# A nanobody against the helical face of a DUF4936 protein

Let's begin with an arginine. It was the only positively charged residue in a mostly helical patch that otherwise offered acidic, polar and small side chains, along with a methionine. That patch belonged to our target, a DUF4936 family protein from Bacillales, or possibly one domain of it. None of these binders was made or assayed; every structure and outcome was computed.

The target sequence: MLTVFIEYKLDTEKRSHALRLLTSMAGRMEAMGAHQYRLMEGLDQPGLFVETFEVETVQIYEEIKANRLADQDFCDCISGGAAKLHVWAFRPA

The starting nanobody, 115 residues long: QLQLVESGGGLVQAGGSMRLSCAASRNVNTMRMGWHRQAPGKQRELVAKIVGTVTNYADSVKGRFTISRDNTKNTVYLQMNSLKVEDTAVYYCAAIDYNVVRTYWGQGTQVTVSS

Modelled complex:
């Protein structure tokens, strides 16, 4: 079981659009094999978001990462674009 | 509301090559695209899939088949090399739209490999 984190800062002017896209993100990630999806915004860092969820395999993680980087509509809402969509996976220590 | 149209099938001799195309009616960048095949009397099986740039293949076709995509044409390809008689099947293009949790299928194209 791997834990995935996706971190980005939204462009202030595109926040409302990004939040509309995010309303379906839990279902989208779950259809790809994610479990326990959570979306969080920084307590002291407005516009900084973290998505977290669990996946069973590296292949599912790689597919989700590729899917998210290919999502131009969403990545255009990120300050700095797709290059600032940070995706990491962690295994239990 | 997504249409998939396969082309490129036909008759080919064993050891030959063939390329299938699947044209999508709209942008499929965030979808899982794939090729499935069904031989007579057998269940439909996944042959190859692609998500973004990440590809996966059935063991029976690894090293012989290559899936690729051209996002500027909304088209997915299956390059089939070193064809065998057992590759004879109807090949179907499929797309999974994760945003609405829906699978779309093309009508299929026949590939026949003669000895």
């Amino acid at each position: 079981m791997l834990t995935v984190f996706i971190e980005y800062k939204l462009d202030t002017e595109k926040r409302s659009h990004a939040l509309r896209l995010l309303t379906s993100m839990a279902g989208r990630m779950e259809a790809m094999g994610a479990h326990q999806y959570r979306l969080m915004e920084g307590l002291d860092q407005p516009g900084l978001f973290v998505e977290t969820f669990e996946v069973e395999t590296v292949q599912i993680y790689e597919e989700i990462k590729a899917n998210r980087l290919a999502d131009q509509d969403f990545c255009d809402c990120i300050s700095g674009g797709a290059a600032k969509l940070h995706v990491w996976a962690f295994r239990p220590a | 509301q997504l249409q998939l149209v396969e082309s490129g099938g036909g008759l080919v001799q064993a050891g030959g090559s063939m390329r299938l195309s699947c044209a999508a009616s709209r942008n499929v960048n965030t979808m899982r695209m794939g090729w499935h095949r069904q031989a007579p009397g057998k269940q439909r099986e996944l042959v190859a899939k692609i998500v973004g740039t990440v590809t996966n293949y059935a063991d029976s076709v690894k090293g012989r088949f290559t899936i690729s995509r051209d996002n500027t044409k909304n088209t997915v390809y299956l390059q089939m090399n070193s064809l065998k008689v057992e590759d004879t099947a109807v090949y179907y293009c499929a797309a999974i739209d994760y945003n609405v949790v829906r699978t779309y299928w093309g009508q299929g194209t026949q590939v026949t490999v003669s000895s």

I'll number each chain sequentially, without an antibody scheme. In the starting model, the binder's CDR1 placed T30 against target D71, with a backbone hydrogen bond to target N67. From CDR2, K49 formed a salt bridge with target E63, while V51, V54 and N56 lay along the target's Q59 to N67 stretch. From CDR3, Y98 covered target A31 and M32, and V101 also met A31.

Each variant was built from the best design so far, which I'll call the reference, and compared with it.

## CDR3 and the helix around target R28

We start with Y to V at binder position 98. Of the two, the reference and this variant, the better predicted binder was the reference. The tyrosine had rested on target A31 and M32, and with valine the nanobody could not be placed reliably. An aromatic ring offers a broad surface to alanine and methionine, and valine was probably too short to cover them.

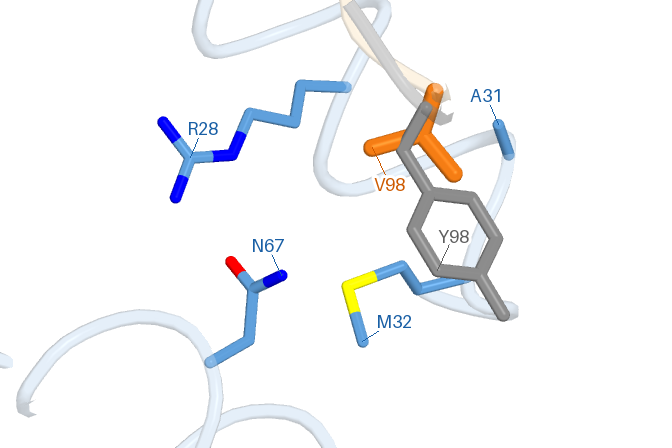
Y to V at position 98, overlaid on the earlier pose, with the old side chain in gray, the new one in orange and target R28, A31, M32 and N67 in blue. Only one of the repeated predictions is pictured each time, with dashes for its possible hydrogen bonds; a bond that most other predictions lack is treated as absent in the text.

Next came V to T at position 28 together with N to D at position 99. So here was the deal with this variant: it was predicted to bind better, and it became the reference. Binder position 28, in CDR1, had no stable contact either way. In CDR3, N99 had only brushed target S24 and R28, whereas D99 formed a salt bridge with R28. Aspartate keeps roughly the shape of asparagine and adds a complementary charge. That made it the likelier contributor, although this pair alone could not establish it.

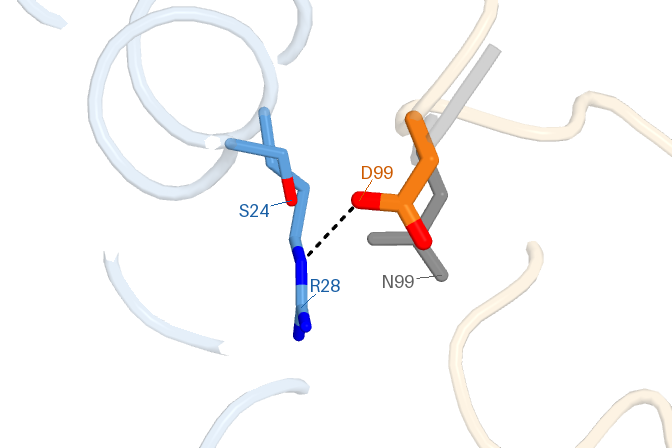
N to D at position 99, with target S24 and R28.

The variant with Y to K at position 98 showed sharply reduced predicted binding. In the reference, the ring now lay against target R28 as well as A31 and M32; with lysine, no dependable complex emerged. Lysine has length but no flat face, and its charge may have been unwelcome beside the arginine.

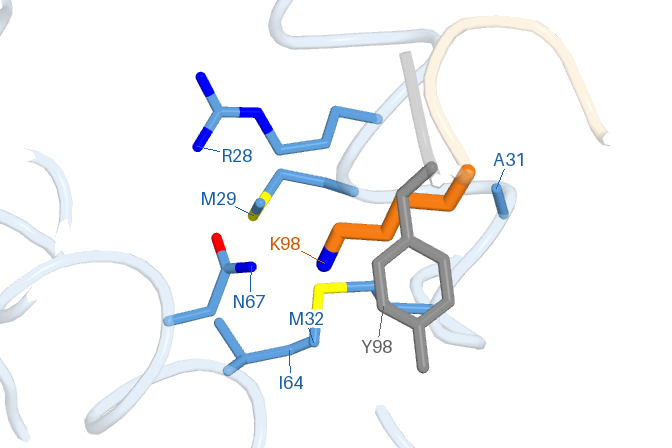
Y to K at position 98, overlaid on the earlier pose, with target residues including R28, A31 and M32.

## Around target E63, and behind the contact surface

With M to F at position 31 and K to T at position 49 in place, the binder roughly matched the reference in predicted binding, and neither mutation was kept. Binder position 31 made no lasting contact before or after. Losing K49 removed its salt bridge to target E63, but the binder's R32 took up that partner. One positive side chain apparently stood in for another, which could explain the even result.

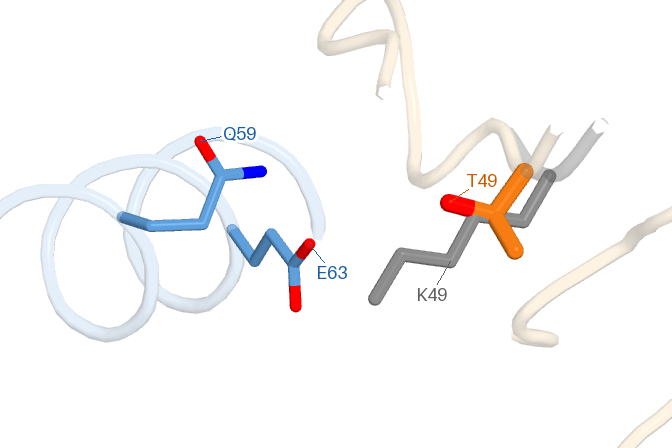
K to T at position 49, with target Q59 and E63.

Then came I to L at position 96. Between the reference and this variant, the prediction favored the variant, so L96 was carried forward. Neither side chain at this CDR3 position steadily touched the target, although binder T30 gained packing against target R28. Moving the side chain's branch point may have let the loops settle differently, but the contacts offered no direct explanation.

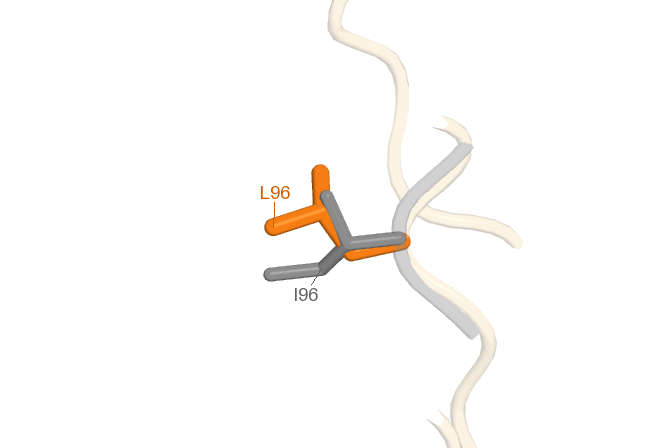
I to L at position 96, with no target residue near enough to be drawn.

## The loops facing target R28 and N67

The variant after that paired T to V at position 30 with Y to R at position 98. Here the story was far weaker predicted binding. Binder T30 had sat against target R28 and D71 and bonded through the backbone to N67, while Y98 had covered target R28, A31 and M32. Afterward, the docking was too uncertain to read. Valine removed a hydroxyl from polar surroundings, and arginine brought a positive charge toward the target's own. Either or both could have been responsible.

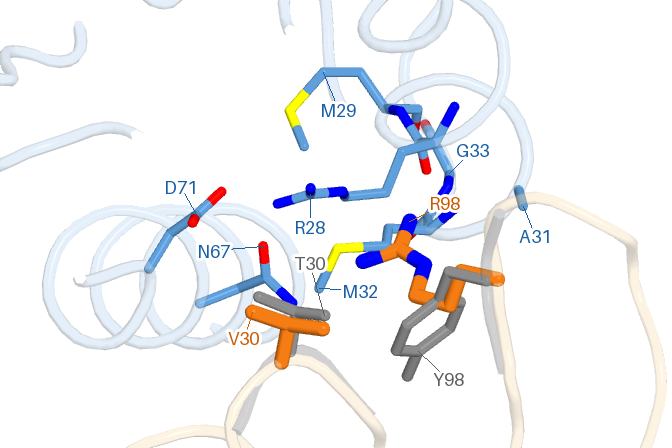
T to V at position 30 and Y to R at position 98, overlaid on the earlier pose, with target residues including R28, A31, M32, N67 and D71.

The variant with V to A at position 51 showed a large drop in computed binding. This CDR2 valine had nestled against target E63 and N67, and the alanine version found no convincing arrangement. Even polar residues have carbon stems to pack against, and alanine probably left that space underfilled.

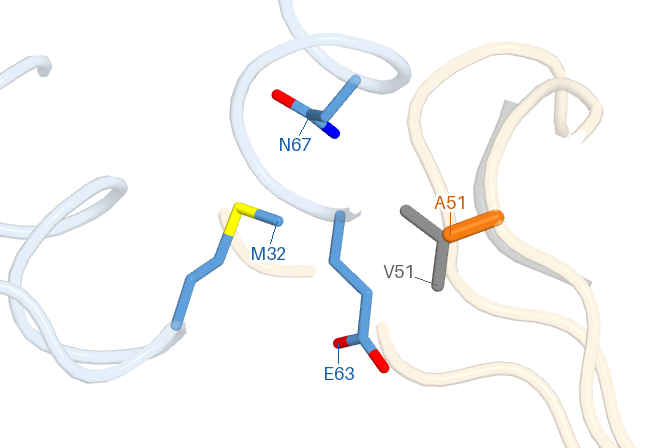
V to A at position 51, with target M32, E63 and N67.

With L to I at position 96 and D to N at position 99, both returns to the starting residues, the binder was predicted to underperform the reference by a wide margin. Position 96 still had no regular contact. At position 99, the salt bridge to target R28 gave way to a faint touch on S24 and R28. Over in CDR2, binder N56 also lost a hydrogen bond it had by then formed with target Q59. The binder's T28 was still present, so it evidently could not sustain the earlier gains alone.

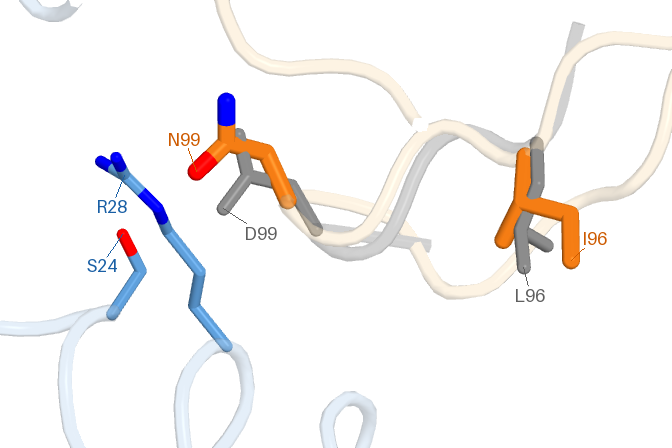
L to I at position 96 and D to N at position 99, with target S24 and R28.

Now take G to I at position 52 with T to W at position 53. Of this variant and the reference, the reference was by far the better modelled binder. In CDR2, G52 had skimmed target A66 and A70, and T53 had skimmed A66. With both enlarged, no trustworthy placement remained. Glycine fits tight spaces and allows unusual backbone angles, so crowding or loop strain was plausible, but this variant could not separate the mutations.

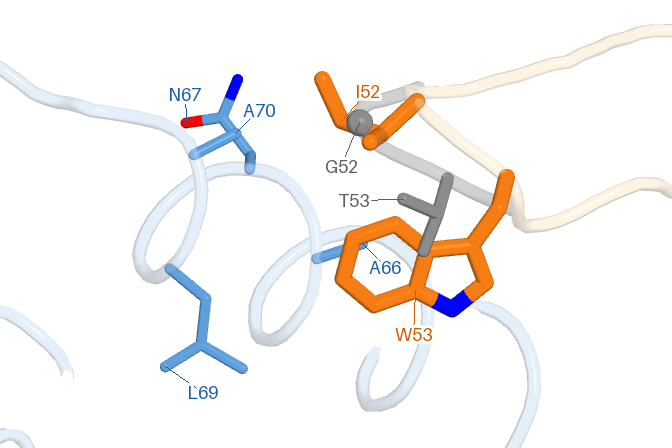
G to I at position 52 and T to W at position 53, with target A66, N67, L69 and A70.

And here was the deal with D to R at position 99: it was expected to bind much worse. The aspartate had paired with target R28, and the arginine variant had no well-defined bound position. Turning an attraction into a repulsion was the natural explanation.

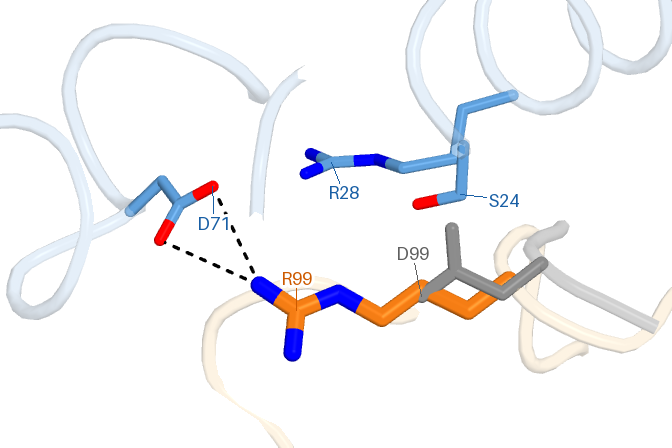
D to R at position 99, with target S24, R28 and D71.

## The surfaces around target A31 and A66

The variant with V to K at position 101 showed improved predicted binding and became the reference. By this stage the CDR3 valine only grazed target A31, whereas lysine packed against it. No salt bridge appeared, so I would read this as the reach of lysine's long carbon chain, without ruling out a role for charge.

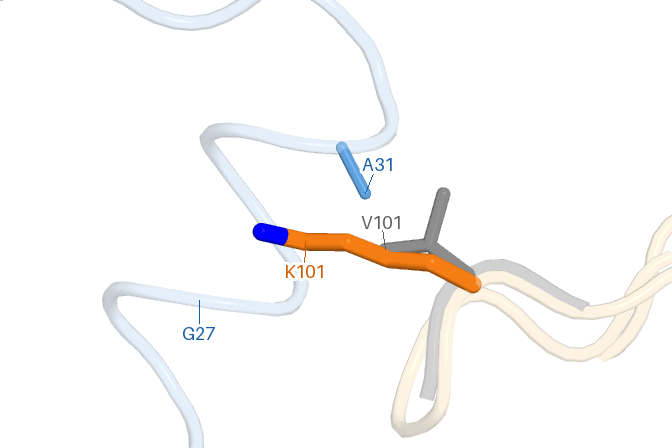
V to K at position 101, with target G27 and A31.

With T to E at position 30 and V to Y at position 54, the binder fell far short of the reference in the prediction. T30 had engaged target R28, N67 and D71, and V54, originally against target E62, had come to rest on A66. The variant could not be docked with any assurance. Glutamate might have been repelled by target D71, or tyrosine might have been too bulky for the helix surface; their effects could not be told apart.

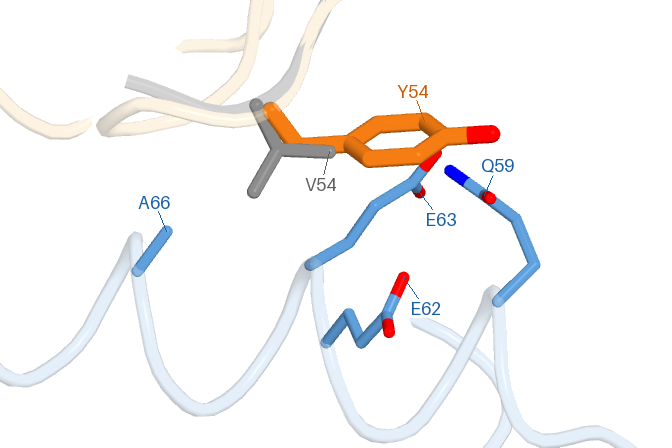
V to Y at position 54, overlaid on the earlier pose, with target Q59, E62, E63 and A66.

## Across the site, from target R28 to D71

Consider T to A at position 30. Between the reference and this variant, the calculation strongly preferred the reference. Alanine kept the backbone hydrogen bond to target N67 but lost the packing on R28 and D71, and binder N56 lost its hydrogen bond to target Q59. The backbone bond was apparently not enough, and the threonine side chain may have helped seat the wider interface.

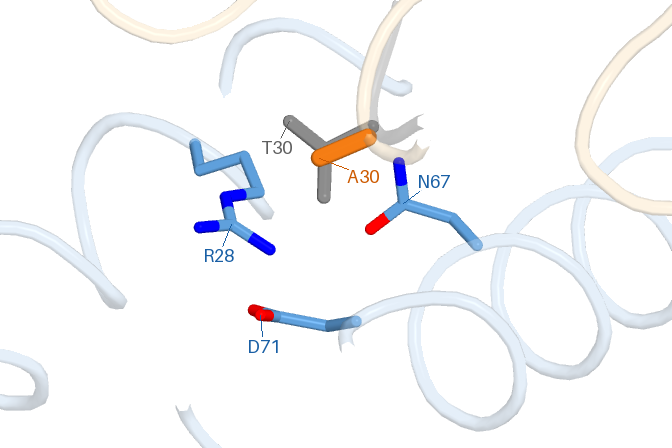
T to A at position 30, with target R28, N67 and D71.

For V to R at position 51, the upshot was far poorer predicted binding. Where valine had fitted against target E63 and N67, arginine yielded no credible complex, despite the nearby negative charge. Taken with the alanine result, this suggested a snug space suited to a medium-sized nonpolar side chain.

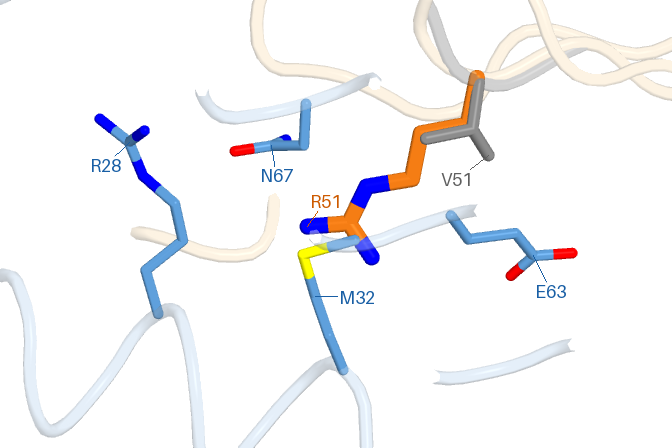
V to R at position 51, overlaid on the earlier pose, with target R28, M32, E63 and N67.

The variant with D to N at position 99, this time alone, showed reduced modelled binding. Asparagine still lay against target R28, but the salt bridge was gone. Because the two side chains are so alike in size, this was the cleanest evidence that the negative charge itself helped.

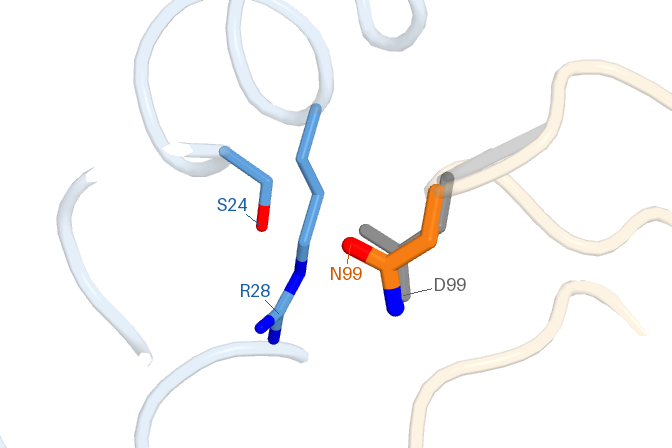
D to N at position 99, with target S24 and R28.

With T to W at position 53 on its own, the binder was predicted to be about level with the reference, which stayed unchanged. Tryptophan turned a glancing contact with target A66 into fuller packing, to no clear benefit. Since bulk was tolerated here, the isoleucine at binder position 52 became the likelier cause of the earlier pair's loss, though it was never tried alone.

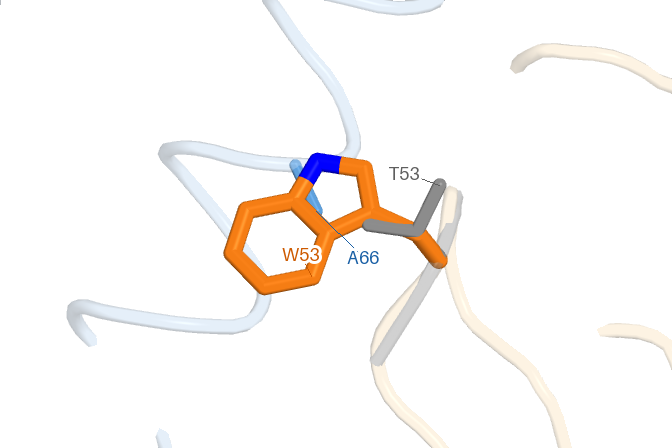
T to W at position 53, with target A66.

Then there was T to Y at position 30. Of the two designs, the reference was the much better predicted binder. Threonine had fitted against target R28 and D71 while bonding through the backbone to N67; with tyrosine, the binding geometry was unresolved. Alanine had seemed too small for this spot, and tyrosine was probably too large.

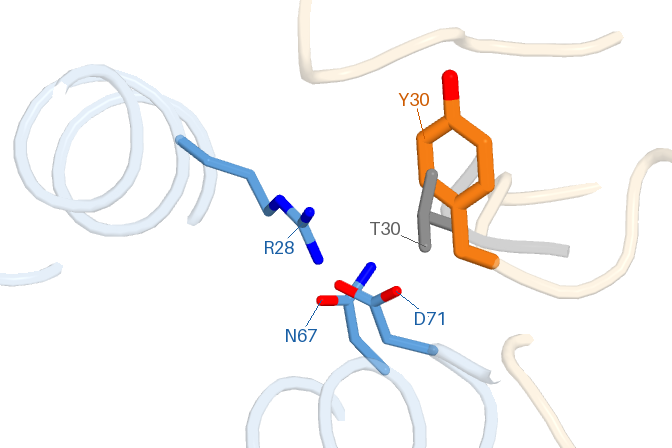
T to Y at position 30, with target R28, N67 and D71.

## The whole interface

The best design carried V to T at position 28, I to L at position 96, N to D at position 99 and V to K at position 101. It was predicted to bind far better than the starting nanobody, with moderate confidence in the modelled interface.

Its sequence: QLQLVESGGGLVQAGGSMRLSCAASRNTNTMRMGWHRQAPGKQRELVAKIVGTVTNYADSVKGRFTISRDNTKNTVYLQMNSLKVEDTAVYYCAALDYDVKRTYWGQGTQVTVSS

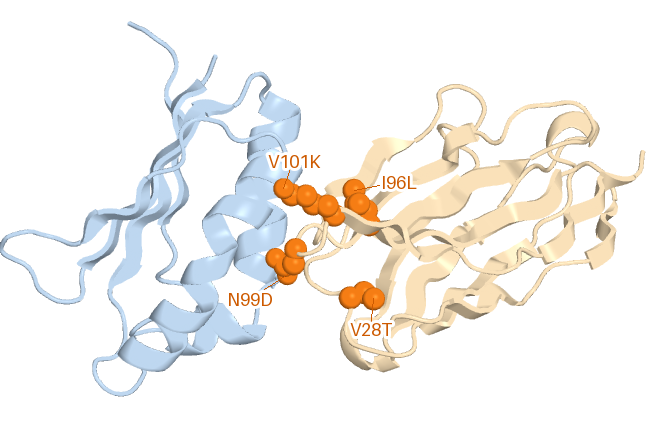
The final complex, with the target in pale blue, the binder in pale orange and the side chains that differ from the start as orange spheres.

So what did this target want from a binder? In CDR3, the predictions favored aspartate at 99 to pair with target R28, and tyrosine's aromatic ring at 98 to cover target A31 and M32. They also preferred lysine at 101, reaching target A31, and leucine at 96, for reasons the contacts left unclear. In CDR1, they favored a compact threonine at 30, against target R28, N67 and D71. In CDR2, they favored valine at 51, against target E63 and N67. The best model also kept K49 paired with target E63, V54 on target A66 and N56 bonded to target Q59, though the binder's R32 seemed able to cover for K49.

The predictions argued against positive charge at binder positions 98 and 99, against shrinking 98, and against much smaller or larger side chains at 30 and 51. Glycine at 52 was probably best left alone, while position 53 accepted extra bulk without any clear predicted gain.